The starting design is a 63-residue minibinder with a short helix and a long one, lying along the helices of its target, a ternary complex factor MIP1 leucine-zipper domain-containing protein from fabids.

Target sequence: MEKTIENGHRSNRERKMALIQDVDKLKRKLRLEENVHRVLERAFTRPLGSLPRLPPYLPPHILKLVAEVAVLEEEVVRLEENVVNFSQALYQEAVYISSKWKSEYLMDTMDENSIRSSKYQTSNSFS

Starting binder sequence: MFKDSHEEMMKMSIDELEAVRDSYIAFGEENRGMIRRSKRYRNESNRERAALIGEEPELEDPD

Modelled complex:
Amino acid sequence: MEKTIENGHRSNRERKMALIQDVDKLKRKLRLEENVHRVLERAFTRPLGSLPRLPPYLPPHILKLVAEVAVLEEEVVRLEENVVNFSQALYQEAVYISSKWKSEYLMDTMDENSIRSSKYQTSNSFS
Amino acid sequence: MFKDSHEEMMKMSIDELEAVRDSYIAFGEENRGMIRRSKRYRNESNRERAALIGEEPELEDPD
Repeated sequence: MEKTIENGHRSNRERKMALIQDVDKLKRKLRLEENVHRVLERAFTRPLGSLPRLPPYLPPHILKLVAEVAVLEEEVVRLEENVVNFSQALYQEAVYISSKWKSEYLMDTMDENSIRSSKYQTSNSFS
Repeated sequence: MFKDSHEEMMKMSIDELEAVRDSYIAFGEENRGMIRRSKRYRNESNRERAALIGEEPELEDPD
């Protein structure tokens, strides 16, 4: 019992530090990859008249359609990025709100023995 | 905006940290999917343009 409790304490501390390192790595990687996506997005949002790689012998209406398709595809990519960013913010806010409510309930109920699992399972101090 | 700075993460429980880690894993995967799709679209667009003008296309590895 006592040995298990002490090992659990050290194991939890080591797990916590590993998780923090993992989050820091993931944050850095996501930031770098968001920069890559931003560069790609800029390459696709050029004005219609700035597609110099198209040959001038093509009929003007074809050149315009190709440019319009490129612009529309970039808008799709930009909208998808917005959805991801919004989902990320929403999920993280939900996690934060959950943890804050759990902390408030724990402070209101200092006695763990009198409200063991059943009260904490029904109250958001657990949630 | 983010409540997961290093100092705040040191205050979190293991369950909370696992949720934060999992959220970053999921959003990383979604962002890499968007990057891959953007590169694939650019490659296809460049192939079409190169064929129209008789040149070699500029292509990027999607990964």

All structures and binding outcomes here are computed estimates, and none has been measured. Each mutant edits the working design, the best binder so far, and is compared with it.

What does S45L+N46R do at binder Ser45 and Asn46, long-helix residues with no consistent target contact?

Prediction: The mutant ranks far better and becomes the working design. Leu45 rests against target Val69, Leu72 and Glu73, while Arg46 touches target Leu72 and forms a salt bridge with Glu68. Added nonpolar contact and charge pairing probably anchor this stretch, though neither edit is isolated and other contacts also rearrange.

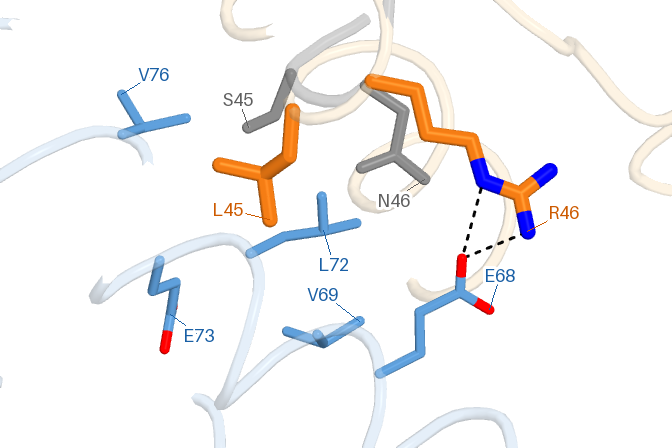
S45L+N46R near target Glu68, Val69, Leu72 and Glu73, with the old binder overlaid on the new pose, old side chains gray, new ones orange and target residues blue. These views use one predicted model apiece and draw its polar contacts as dashes; only those that persist from model to model count as bonds in the text.

Binder Met34 touches target His37, Leu40 and Glu41, while binder Tyr41 meets target Val69 and hydrogen-bonds to Glu73. How does M34L+Y41E fare?

Prediction: Binding is predicted to weaken greatly. No reliable pose emerges, so contacts cannot explain the loss. Repulsion between the new Glu41 on the binder and target Glu73 is one possibility.

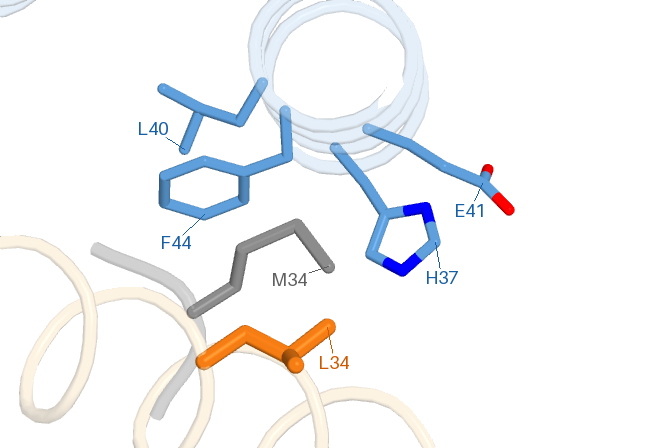
M34L, overlaid on the earlier pose, beside target His37, Leu40, Glu41 and Phe44.

What about Y41M+R42K+L52F? Besides Tyr41, it replaces binder Arg42, which pairs with target Glu68 beside Leu65 and Val69, and binder Leu52, which touches target Leu79 and Glu80.

Prediction: This is expected to hurt considerably. Lys42 keeps the salt bridge and Phe52 adds target Val83. Met41 touches target Phe44 and Val69 but offers Glu73 no hydrogen bond, a plausible cause that cannot be separated from the other edits.

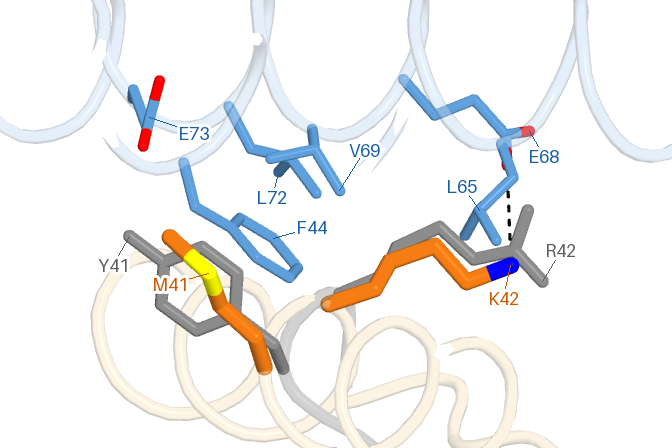
Y41M+R42K with target Phe44, Glu68, Val69 and Glu73.

Binder Ser38 touches only target Phe44. What follows from S38L?

Prediction: The edit is predicted to strengthen binding and is carried forward. Leu38 reaches target Ala43, Phe44, Leu65 and Val69, a nonpolar patch that leucine likely fills better than a small, polar serine.

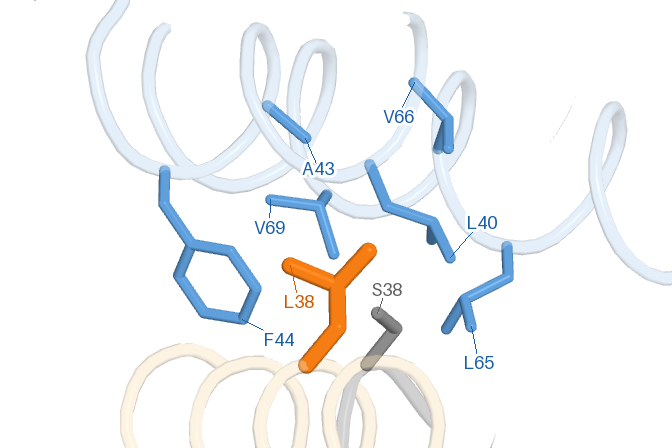
S38L among target Ala43, Phe44, Leu65 and Val69.

How does D4P+M34L+R49K compare? The backbone of binder loop residue Asp4 hydrogen-bonds to target Lys27, binder Met34 now also touches target Phe44, and binder Arg49 contacts target Leu72 and pairs with Glu75.

Prediction: It ranks better, and all three edits join the working design. Pro4 keeps the backbone bond, Leu34 sits against target Leu40 and Phe44, and Lys49 retains the salt bridge while touching target Leu79. Binder Lys3 gains target Lys27, Leu30 and a salt bridge to Glu34, perhaps because proline steadies the loop. No edit earns sole credit, but leucine's acceptance at 34 points to Y41E as the earlier problem.

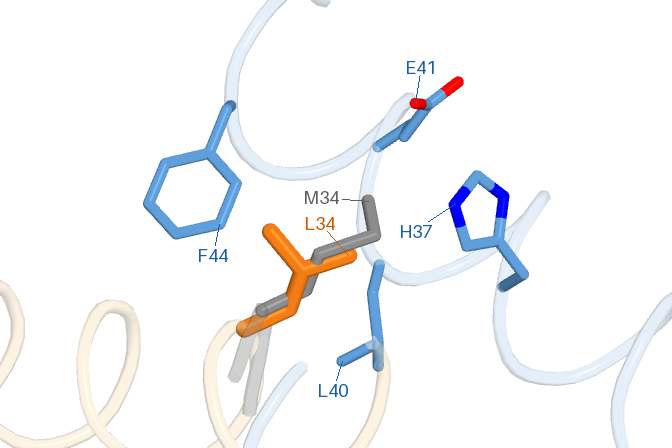
M34L with target His37, Leu40, Glu41 and Phe44.

Binder Met10 meets target Lys16 and Met17, binder Leu17 lies against target Lys16, Leu19 and Ile20, and binder Leu38 occupies the nonpolar patch. What happens with M10Y+L17W+L38Q?

Prediction: The mutant ranks far worse and adopts a different pose. Tyr10 moves to target Tyr57, Trp17 to the area around target Leu65, and Gln38 to target Val83, Phe86, Ser87 and Leu90. Bulky rings, a polar group in the patch, or both may disfavor the previous fit.

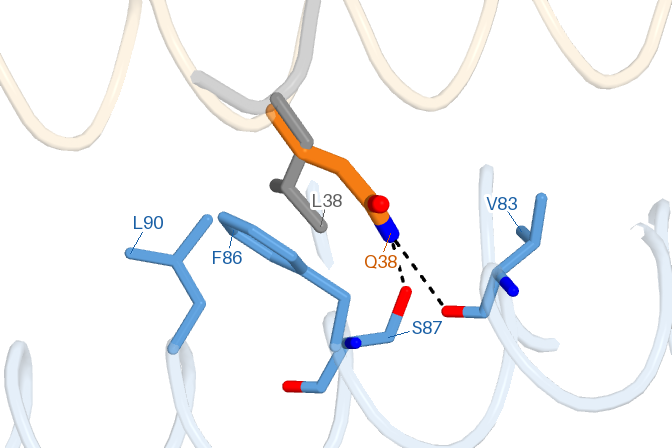
L38Q near target Val83, Phe86, Ser87 and Leu90, with the old binder overlaid on the new pose.

What is the effect of E18T, where binder Glu18 pairs with target Arg15 and touches Leu19?

Prediction: Little changes in the ranking, so the working design stays. Thr18 only grazes target Leu19, suggesting that the lost salt bridge contributes little.

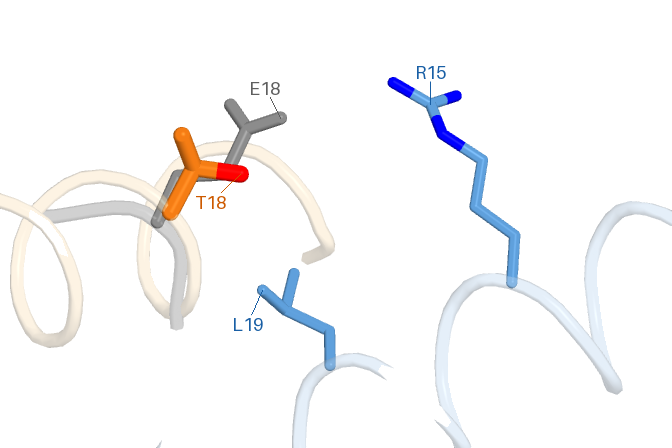
E18T beside target Arg15 and Leu19.

Binder Phe27 lies against target Glu33, Glu34 and His37, and binder Arg42 pairs with target Glu68 amid Leu65, Val69 and Leu72. Where does F27Q+R42Q land?

Prediction: A large loss of binding is expected. Gln27 touches only target Leu30, and Gln42 trades the salt bridge for a hydrogen bond. Binder Lys3 and Asn31 also lose contacts. Removing either the ring or the charge could contribute.

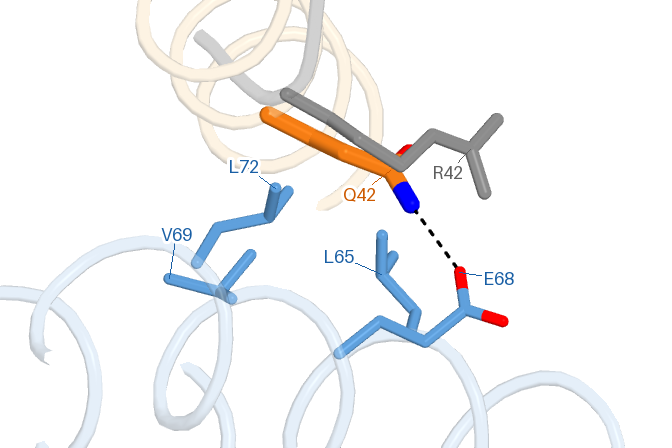
R42Q with target Leu65, Glu68, Val69 and Leu72.

And E48D, which shortens binder Glu48 where it touches target Val76 near the like-charged Glu80?

Prediction: It ranks about level and is not kept. Asp48 still touches target Val76 without crowding Glu80, so that repulsion is probably minor.

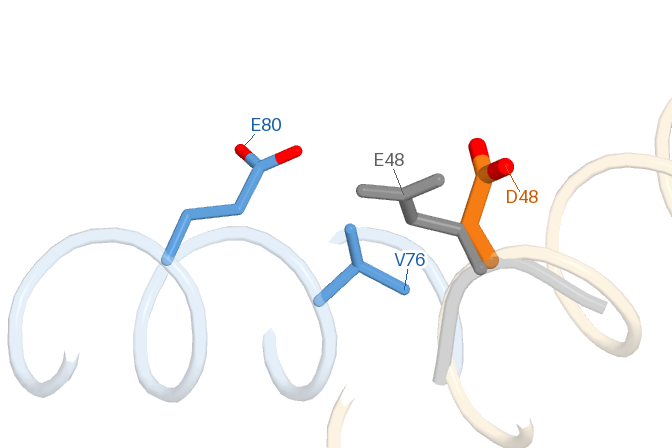
E48D beside target Val76 and Glu80.

Binder Leu34 touches target Leu40 and Phe44, and binder Lys49 meets target Glu75 and Leu79. What does L34I+K49R do?

Prediction: Expected binding is essentially unchanged, and neither edit is kept. Ile34 covers the same residues, while Arg49 preserves the salt bridge and swaps target Leu79 for Leu72. Similar chemistry appears to serve equally well.

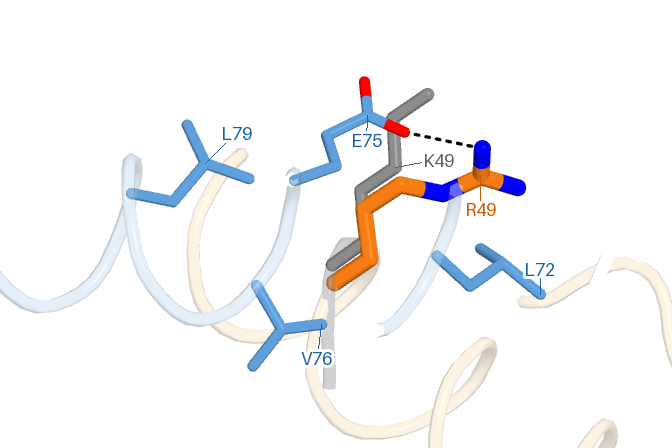
K49R with target Leu72, Glu75, Val76 and Leu79.

What comes of I14F+R42L+E48A? Binder Ile14 touches target Asn12, Arg15, Lys16 and Leu19, while binder Arg42 and Glu48 still meet target Glu68 and Val76, respectively.

Prediction: The mutant roughly ties with the working design, which stands. Phe14 loses target Asn12, Ala48 keeps target Val76, and Leu42 touches target Glu68 and Val69 without a salt bridge. The charge at 42 thus seems dispensable, unless the other edits compensate.

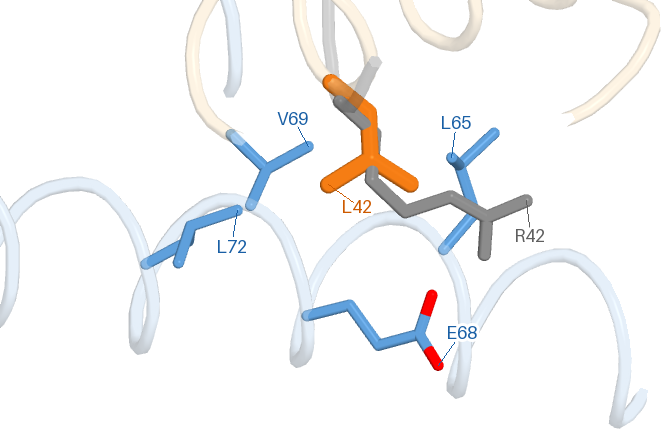
R42L among target Leu65, Glu68, Val69 and Leu72.

How does K49R fare alone, replacing the binder lysine against target Glu75 and Leu79?

Prediction: It is expected neither to help nor to hurt, and lysine stays. Arg49 again touches target Leu72 and pairs with Glu75. The earlier gain from D4P+M34L+R49K therefore probably owes more to its first two edits.

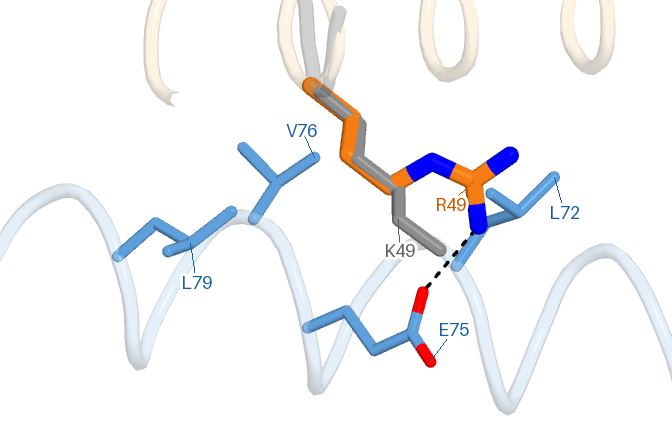
K49R beside target Leu72, Glu75 and Leu79.

Binder Glu18 and Arg21 both touch target Leu19, and binder Tyr41 hydrogen-bonds to target Glu73. What about E18M+R21M+Y41H?

Prediction: The ranking holds steady, and the edits are set aside. Both methionines touch target Leu19, and Met21 adds target Val23, while the salt bridge to target Arg15 disappears. His41 loses target Val69 but keeps the bond to Glu73, possibly the more useful of tyrosine's contacts.

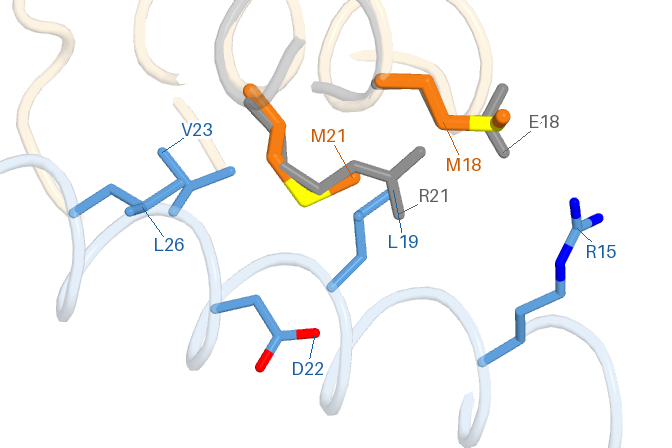
E18M+R21M with target Arg15, Leu19 and Val23.

What does F27T do to the binder site facing target Glu33, Glu34 and His37?

Prediction: The edit is predicted to weaken binding. Thr27 reaches only target Leu30, and binder Lys3 loses its packing against target Lys27 and Leu30. The glutamine mutant shows the same pattern, suggesting that phenylalanine's broad ring helps seat this region.

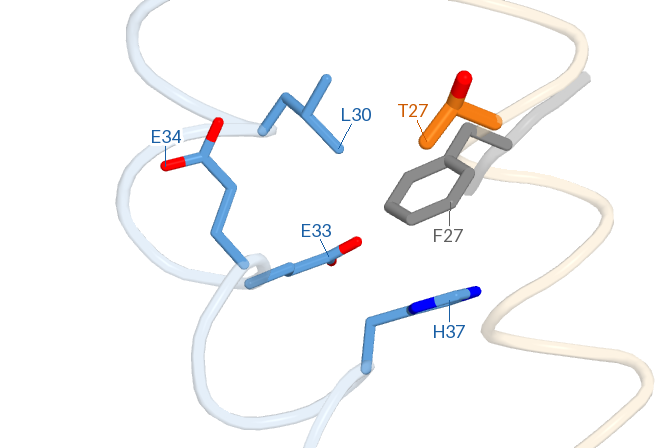
F27T near target Leu30, Glu33, Glu34 and His37.

In the binder's short helix, Met9 rests on target Ile20 and Val23. How does M9L compare?

Prediction: The two rank about equally, and methionine remains. Leu9 touches the same pair, so either nonpolar side chain seems adequate.

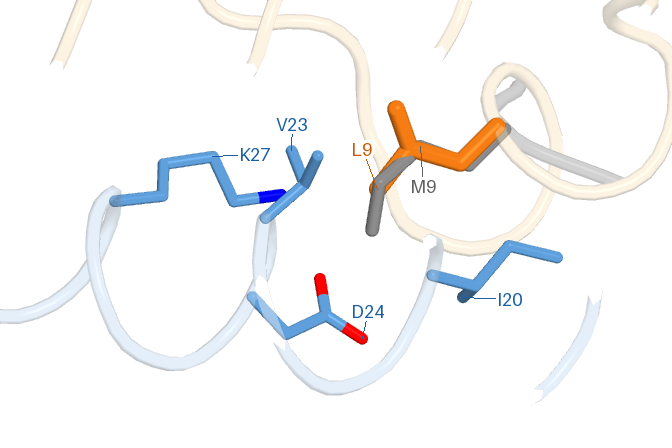
M9L with target Ile20, Val23, Asp24 and Lys27.

What happens with Y41R, replacing the binder tyrosine that contacts target Val69 and Glu73?

Prediction: No real change in binding is expected, and tyrosine stays. Arg41 forms a salt bridge with target Glu73. A partner for that glutamate appears to matter: tyrosine, histidine and arginine provide one, whereas methionine and glutamate, both in far worse mutants, do not.

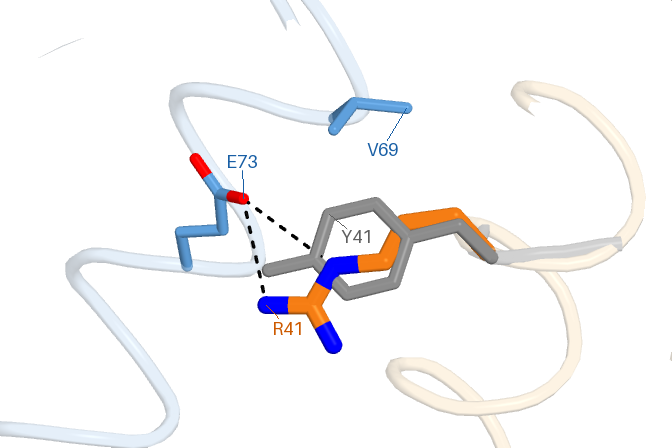
Y41R beside target Val69 and Glu73.

The best design overall carries D4P+M34L+S38L+S45L+N46R+R49K. It ranks far better than the start and has a confidently predicted interface.

Final binder sequence: MFKPSHEEMMKMSIDELEAVRDSYIAFGEENRGLIRRLKRYRNELRREKAALIGEEPELEDPD

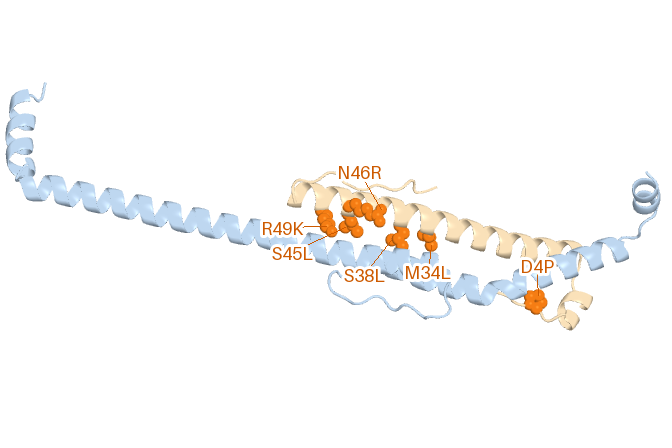
The whole final complex, with the target pale blue, the binder pale orange and side chains that differ from the start as orange spheres.

What does this target want from a binder? The predictions favor a long helix with nonpolar side chains at 34, 38 and 45, covering the target's stripe of Leu40, Phe44, Leu65, Val69 and Leu72. Single edits support leucine at binder position 38 and phenylalanine at 27. Alongside the stripe, target Glu68, Glu73 and Glu75 appear well served by binder Arg46, a hydrogen-bond donor at 41, and lysine or arginine at 49, although the gain with Arg46 is inseparable from Leu45.

Binder positions 9, 14, 18, 21 and 48 tolerate the substitutions tried. The predictions favor avoiding a small polar residue at 27 or 38. With less certainty, since the edits come in groups, they also argue against glutamate or methionine at 41, glutamine at 27 or 38, and bulky rings at 10 and 17.